# Tuning a Minibinder Against a DUF4019 Protein

The target is a DUF4019 domain-containing protein from Xanthomonadaceae, and the sequence used here may be just one domain of it.

Target sequence: MKCFLLTMAIGLLSTTALAQAPVQAQRPAPAAQQAAARDVDPNTLANTALQLLQAIDRDQAGALWDASSNVTKRSAKREDFVAYVGRTRKPLGTAGSRSWIGVRREVVGNGAPLPPGLYASIEFSSQFQGKRAAKELISLRQDEDGLWRFSGYVIQ

The binding site combines a helical region, several strands and the loops beside them, and it presents both nonpolar and charged side chains. The binder is a 68-residue miniprotein that meets it with two helices.

Starting binder: MIILNLDGFTEEEREMVEEFMQDMQAFFEERIEENGDESEEDKESAARFVLWMLFLMILYLRWRKRRQ

A model of the two together, with the target as the first chain:
Amino acid sequence: MKCFLLTMAIGLLSTTALAQAPVQAQRPAPAAQQAAARDVDPNTLANTALQLLQAIDRDQAGALWDASSNVTKRSAKREDFVAYVGRTRKPLGTAGSRSWIGVRREVVGNGAPLPPGLYASIEFSSQFQGKRAAKELISLRQDEDGLWRFSGYVIQ
Amino acid sequence: MIILNLDGFTEEEREMVEEFMQDMQAFFEERIEENGDESEEDKESAARFVLWMLFLMILYLRWRKRRQ
Repeated sequence: MKCFLLTMAIGLLSTTALAQAPVQAQRPAPAAQQAAARDVDPNTLANTALQLLQAIDRDQAGALWDASSNVTKRSAKREDFVAYVGRTRKPLGTAGSRSWIGVRREVVGNGAPLPPGLYASIEFSSQFQGKRAAKELISLRQDEDGLWRFSGYVIQ
Repeated sequence: MIILNLDGFTEEEREMVEEFMQDMQAFFEERIEENGDESEEDKESAARFVLWMLFLMILYLRWRKRRQ
């Protein structure tokens, strides 16, 4: 039997999961993922994404990678990720305002170049020192343990 | 190196993907200069990184297109 790592956050929500089976039981995973995605408040996702952007602002991309989804860890070496974020974000200087533009949830199926699962994309319109504007996108993935974790950052 | 399927993208969207790929190439060329010879494992890691970022870009473009 394959066991997923369960966290304290699952413990907080496990009363709904326990109604179906013990925490270690198996696999309502697709239905549970869809139910959890349906129930997650877009404001909660946007606030999570804003906190991740603030970590990037503080030059903490390494810590962000350490806490990231398994998708991020399989896809990028820690030092390459830190260097890329630094290359793309640090020249813009101090962040000013950020306004989230939208939140989108998407189920990625088989055949994509990334693992199947439930993804959320949160887009911001962001202002930086010198009145430069950019679009920032945070991707989150609900990992197999039910937790939403960082799975990507794009700035345009 | 990476085969892109851009069917269904507008000219503007294709230009964004091309500019992104040029930036990824420049980034990894800089990393190779910093680190010296590139092993086979390093090449595989760079390819995974590029695919990961490309997939995120494609999701973003599809989402942006459907938002309006």

Binder helix 1 lies against target D80, A83, Y84 and R87. Helix 2 runs from target K77, past L114 and G152, to R104 and E123.

All structures here are computed, and every statement about binding is a prediction from a modelled interface, not a measurement. Each mutant is made from and compared with the baseline, the best design so far.

## 1. M24→D and F49→Y

Together, M24→D and F49→Y give a large predicted loss. In the starting binder, M24 on helix 1 rests on target Y84, while F49 on helix 2 contacts target A76, F81 and Y84. The mutant cannot be placed reliably on the target. Both substitutions add polarity to a nonpolar patch, but this pair cannot separate their effects.

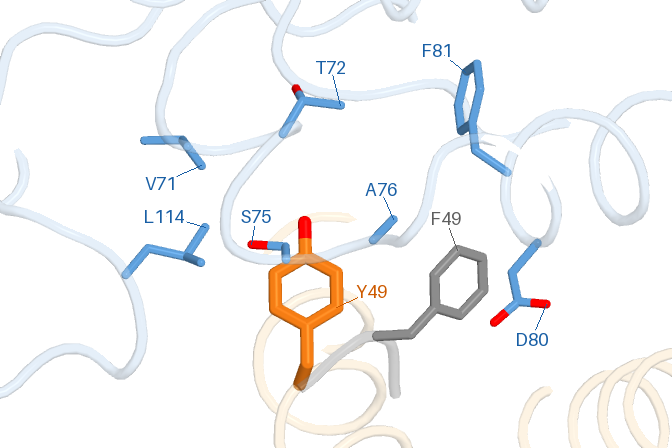
F49→Y overlaid on the earlier pose near target S75, A76 and F81, with the old side chain gray, the new one orange and target residues blue. These views use one predicted model apiece and draw its polar contacts as dashes; some don't hold up in repeat predictions, and the text doesn't count them.

## 2. F49→Y

On its own, F49→Y makes a far poorer predicted binder. Again no dependable pose emerges, so this substitution suffices to disrupt the model. Tyrosine differs from phenylalanine only by a hydroxyl, which suggests that the space beside target A76, F81 and Y84 lacks either room or a hydrogen-bond partner for it.

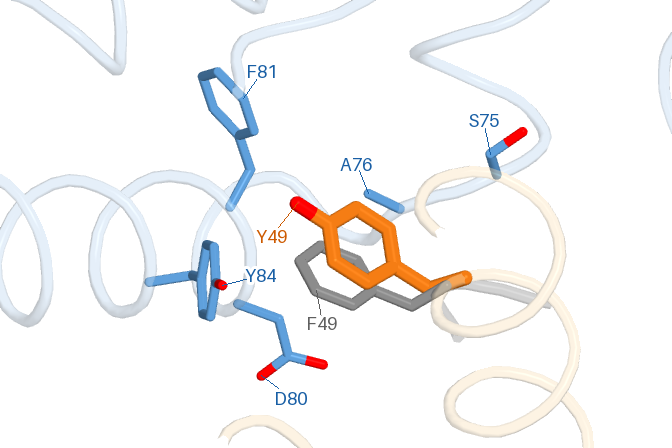
F49→Y overlaid on the earlier pose, beside target A76, F81 and Y84.

## 3. F27→L and W52→I

The mutant with F27→L and W52→I comes out far behind in the prediction. On helix 2, W52 reaches target T72, S75, A76, F81, L114, S151 and G152, and hydrogen-bonds to the S151 backbone. Of these, isoleucine keeps only S75 and L114. On helix 1, leucine gives up the contact F27 makes with target D80, and the binder shifts. Two aromatic residues shrink at once, so either could be responsible.

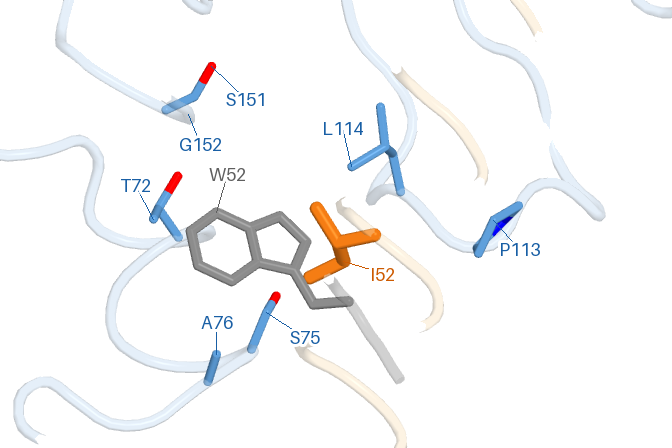
W52→I among target T72, S75, L114 and S151.

## 4. M24→L and R66→Y

Combining M24→L with R66→Y yields a better predicted binder. Leucine keeps the helix 1 contact with target Y84. On helix 2, R66 places a positive charge close to target R104, whereas tyrosine packs against that arginine. The pose adjusts, and binder L56 reaches target V154. Relief of charge repulsion is a plausible cause, although neither substitution is tested alone. Both are carried forward in the new baseline.

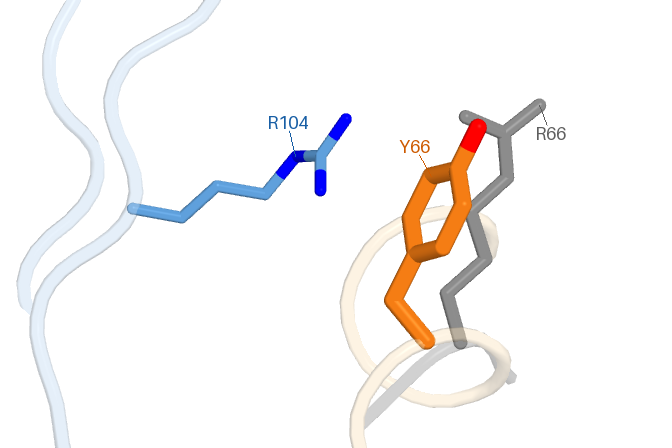
R66→Y next to target R104.

## 5. F27→L

F27→L alone is predicted to weaken binding greatly. Leucine still meets target Y84 and R87 but loses A83. As the binder moves, its M53 gains target V154 and its W52 parts from target F81. The broad ring of F27 may help hold both helices in position.

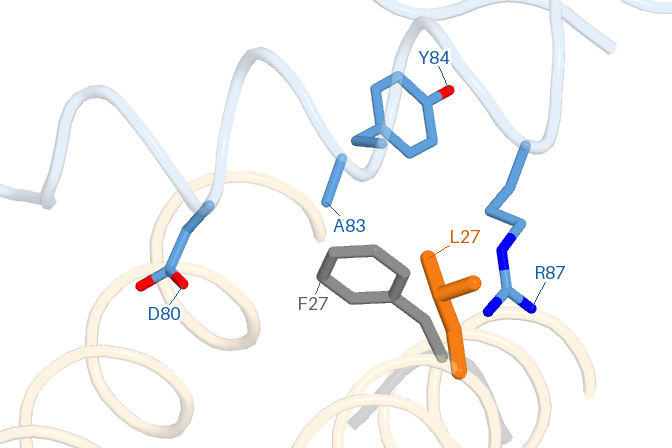
F27→L facing target A83, Y84 and R87.

## 6. D23→L and M53→F

With D23→L and M53→F, the design is predicted to bind more weakly. D23 on helix 1 has no stable partner in this baseline, and leucine only grazes target T88. On helix 2, phenylalanine extends the M53 contact with target Y84 to F81, G152 and Y153. However, binder W52 loses target F81, and binder F49 loses its backbone hydrogen bond to target S75. The new ring may crowd its neighbours, though its effect is not isolated.

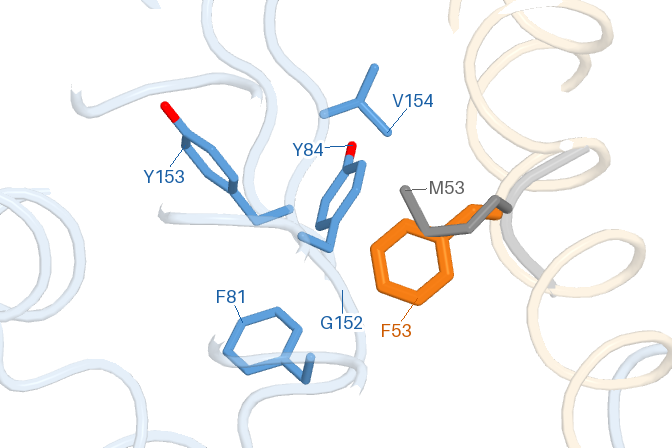
M53→F near target F81, Y84, G152 and Y153, with the old binder overlaid on the new pose.

## 7. W52→I

By itself, W52→I brings a predicted loss. Isoleucine touches target S75, P113 and L114, leaving T72, A76, F81, S151 and G152 behind, and the pose shifts. A short, branched side chain probably cannot span this pocket, and it has no counterpart to the indole NH that can donate a hydrogen bond to the target S151 backbone.

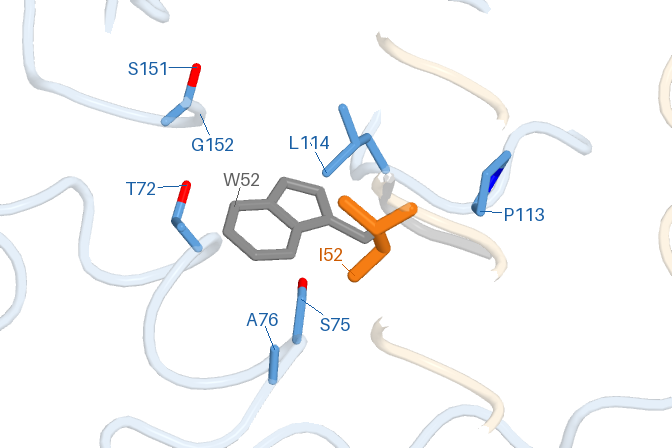
W52→I beside target S75, P113, L114 and S151.

## 8. D42→I and L51→M

The pair D42→I and L51→M, both on helix 2, makes a much poorer predicted binder. Isoleucine cannot form the salt bridge that D42 makes with target K77, while position 51 only brushes target P113 with either side chain. The binder shifts, and its R48 and F49 lose hydrogen bonds to the backbone of target R74 and S75. The missing charge pair is the likelier cause, but that remains an inference.

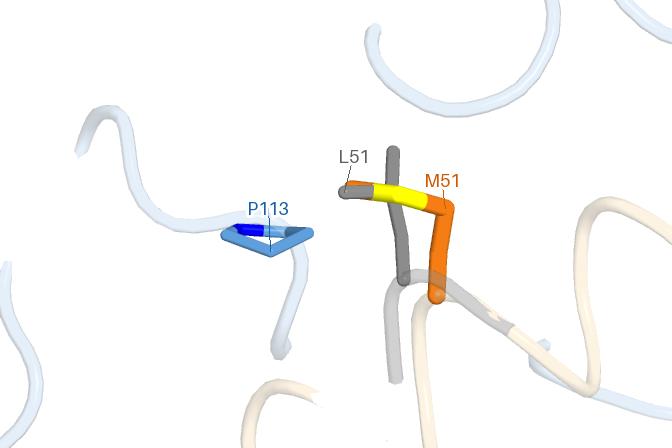
L51→M near target P113, with the old binder overlaid on the new pose.

## 9. R67→K

R67→K comes out behind in the prediction. Both residues form a salt bridge from the end of helix 2 to target E123, yet with lysine the pose changes and binder L56 loses target V154. Arginine's longer reach and flat guanidinium group may suit the geometry better, though the contacts do not settle this.

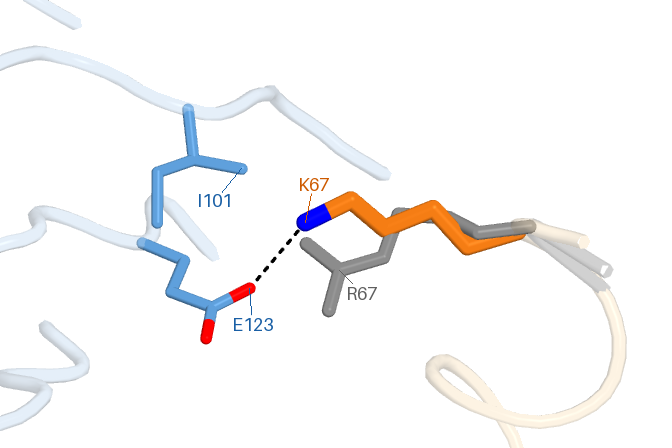
R67→K near target I101 and E123.

## 10. F49→T and Y60→R

Pairing F49→T with Y60→R is predicted to weaken binding severely. No trustworthy pose is found. Threonine removes the ring lying against target A76, D80 and Y84, and arginine replaces a helix 2 tyrosine that hydrogen-bonds to target E123 and rests on L137. The result fits the sensitivity already seen at position 49, although either change may contribute.

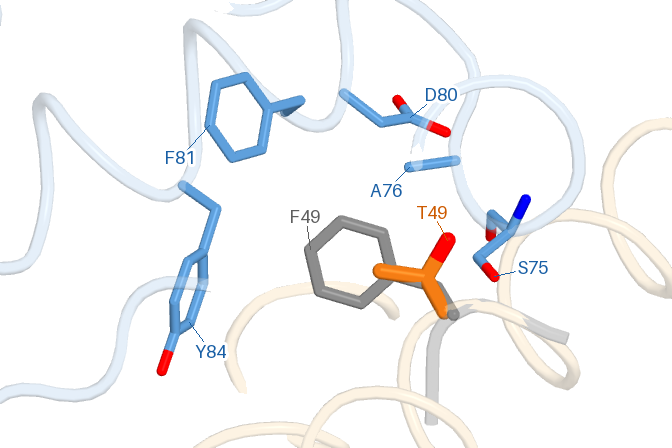
F49→T overlaid on the earlier pose, beside target A76, F81 and Y84.

## 11. Y66→E

Y66→E is predicted to bind more tightly than the baseline. Where tyrosine simply packs against target R104, glutamate forms a salt bridge with it. Position 66 has now been positive, neutral and negative, and this isolated step supports charge complementarity as the explanation. The mutant becomes the baseline, carrying L24 and E66.

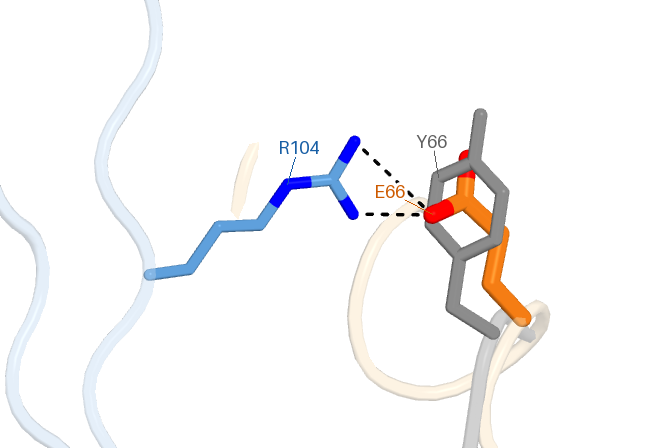
Y66→E next to target R104, with the old binder overlaid on the new pose.

## 12. M53→N and Y60→R

M53→N with Y60→R results in a predicted loss. Arginine makes a salt bridge to target E123 and hydrogen bonds to target Q156 and the K135 backbone. Asparagine, however, abandons target Y84 and only skims Y153 and V154. In the shifted pose, binder F55 loses target V108 and binder W63 loses target L137. The added polar bonds may not repay the lost nonpolar packing.

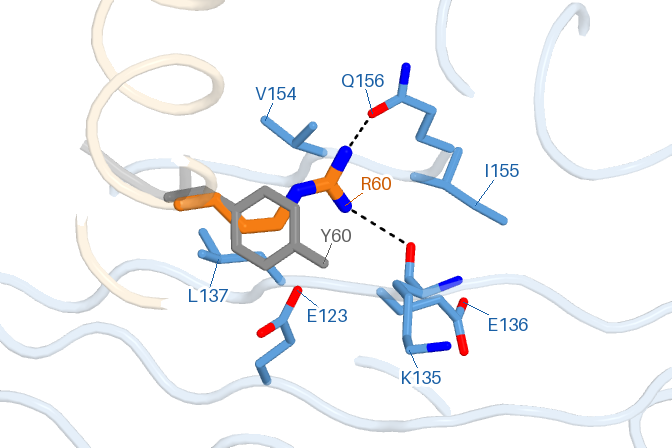
Y60→R among target E123, K135, L137 and Q156.

## 13. D23→E

D23→E leaves predicted binding essentially unchanged. Aspartate has no lasting target contact, and the longer glutamate makes only glancing ones with target Y84 and T88. This helix 1 position appears peripheral, and the baseline keeps D23.

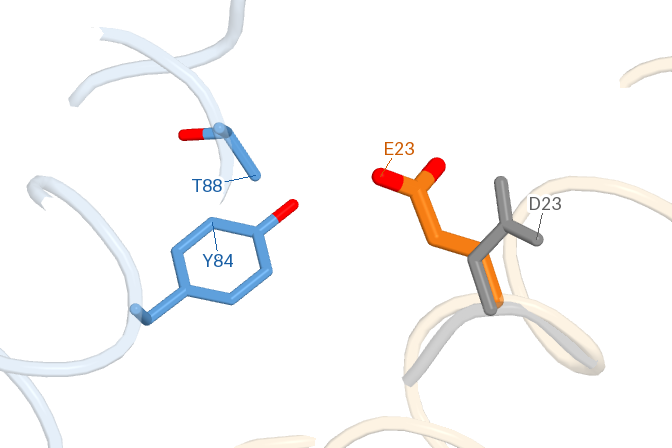
D23→E near target Y84 and T88.

## 14. F27→L

On the current baseline, F27→L is a far poorer predicted binder. Leucine retains target A83, Y84 and R87, but the pose moves. Binder R31 stops packing on target D80, and binder F49 loses its backbone bond to target S75. As in mutant 5, the ring's shape seems to matter for seating the binder.

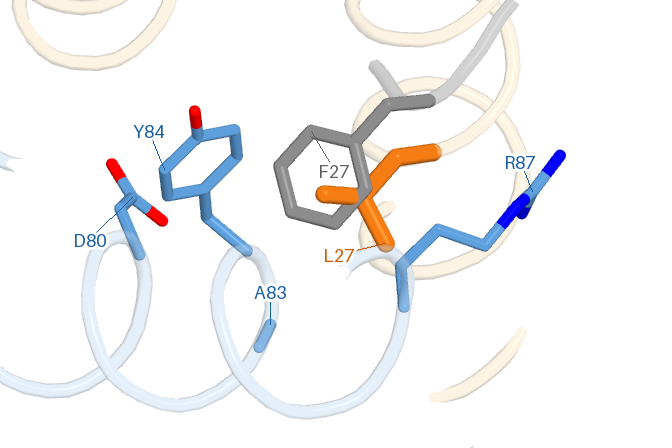
F27→L beside target D80, A83, Y84 and R87.

## 15. F27→L and Y60→R

Together, F27→L and Y60→R fall far behind in the prediction. Leucine keeps the same target neighbours, while arginine pairs with target E123 and bonds to the K135 backbone. The binder shifts, its F49 and W52 lose contacts with target S75, and its W63 leaves target L137. F27→L alone already gives a large predicted loss, and arginine does not rescue it.

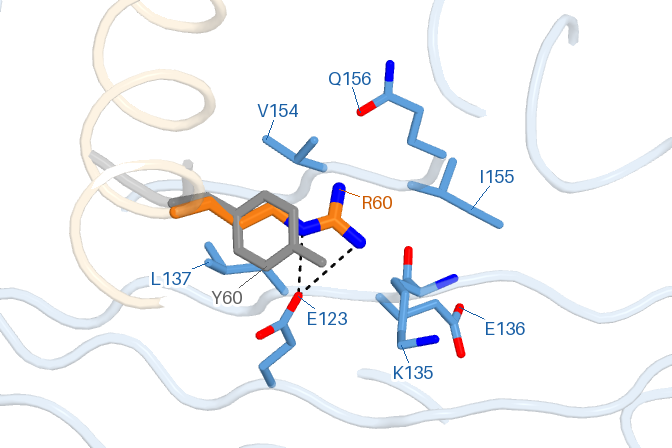
Y60→R beside target E123, K135 and L137.

## 16. M57→A

M57→A produces a large predicted loss. Methionine on helix 2 lies against target Q156, whereas alanine has no consistent partner and the pose changes. That contact hardly accounts for so large an effect, so methionine may also support packing within the binder.

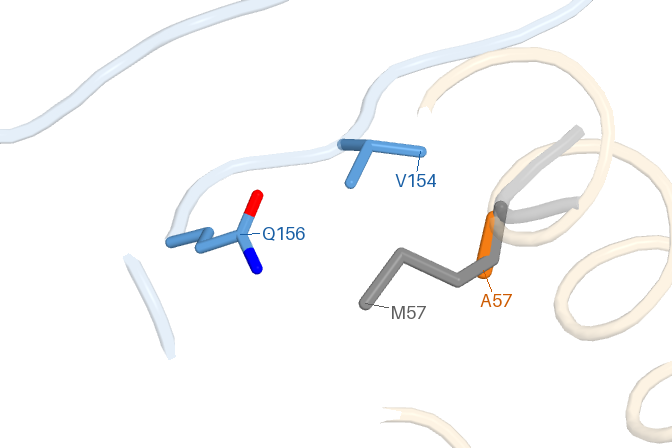
M57→A near target V154 and Q156.

## 17. A46→L and Y60→R

The mutant carrying A46→L and Y60→R is predicted to bind more weakly. On helix 2, leucine reaches target D80, which alanine does not, and arginine again pairs with target E123. Binder F28 loses target D80, and binder R48 and F49 lose their bonds to the target backbone. Added bulk may disturb this region, but neither substitution is isolated.

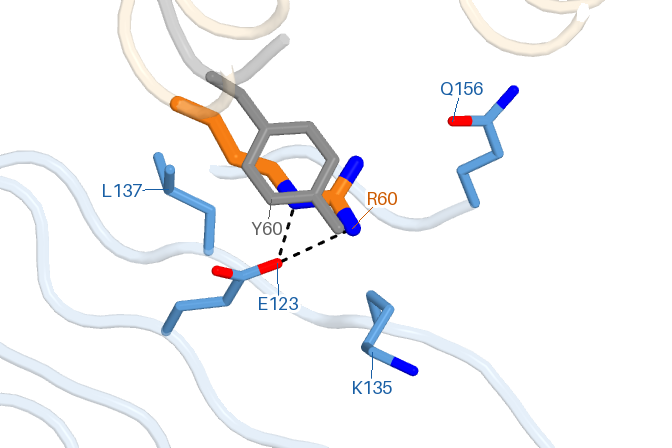
Y60→R near target E123, K135, L137 and Q156.

## 18. F27→E

F27→E is predicted to weaken binding sharply. Glutamate stays against target A83 and R87 but loses Y84, and it forms no salt bridge with R87. Binder F49 and W52 also lose contacts with target S75. Taken with the leucine results, this points to a need for an aromatic ring here.

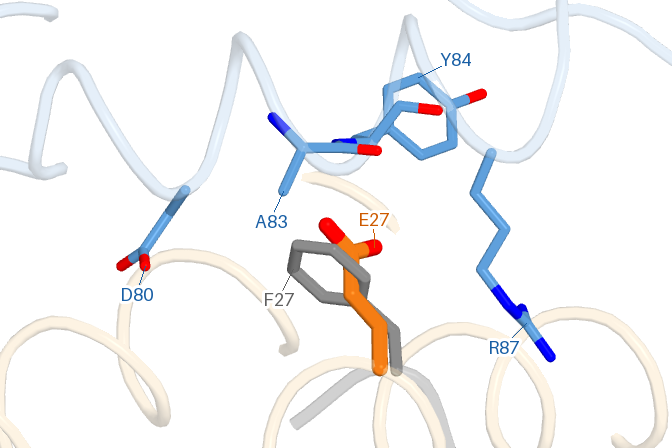
F27→E facing target A83, Y84 and R87.

## 19. R48→L

R48→L comes out well behind in the prediction, by a large margin. Arginine on helix 2 hydrogen-bonds to the backbone of target R74. Leucine has no side-chain donor and makes only light contact with target R74 and S75, while binder F55 loses target V108. The hydrogen bond probably helps anchor the helix.

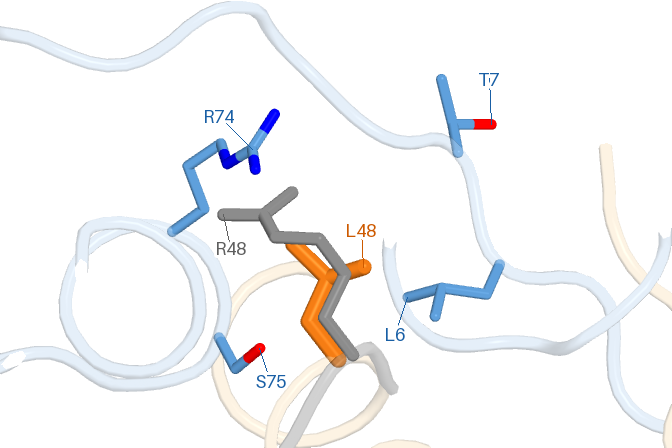
R48→L beside target R74 and S75.

## What this target favors

The best design overall is mutant 11, which carries M24→L and R66→E relative to the start and is a far better predicted binder.

Final binder: MIILNLDGFTEEEREMVEEFMQDLQAFFEERIEENGDESEEDKESAARFVLWMLFLMILYLRWRKERQ

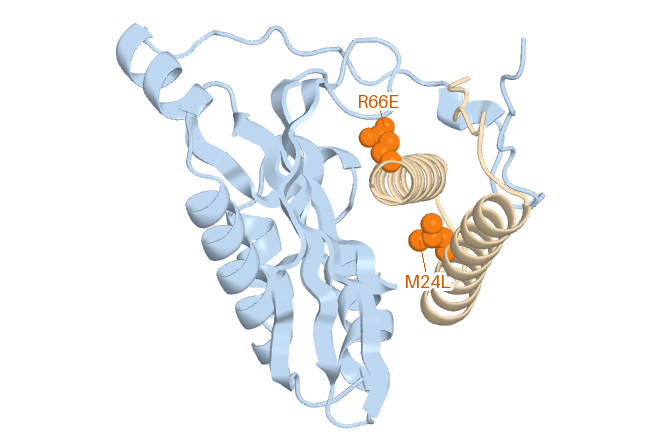
The final complex, with the target pale blue, the binder pale orange and the side chains that differ from the start as orange spheres.

The predictions favor an aromatic core against the target's helical region. Binder position 27 prefers phenylalanine on target A83, Y84 and R87. Position 49 prefers phenylalanine beside target F81 and Y84, where even an added hydroxyl is poorly tolerated. Position 52 prefers tryptophan, which spans the pocket from target T72 to S151. Nonpolar L24, M53, F55, L56 and M57 surround this core in the final binder, with direct evidence for keeping a larger residue than alanine at 57. Binder Y60 and W63 cover target L137. Arginine at 60 appears only in double mutants, all predicted losses, so its own effect is unresolved.

Around the core, the predictions favor matched polar partners: glutamate at 66 for target R104, arginine rather than lysine at 67 for target E123, and arginine at 48 for the target R74 backbone. Aspartate at 42, paired with target K77, has less direct support.

The changes to avoid are shrinking the core aromatics, adding polarity to them and, probably, placing a positive charge beside target R104. New contacts alone do not ensure a predicted gain, and many poorer mutants add some while losing the backbone hydrogen bond between binder F49 and target S75.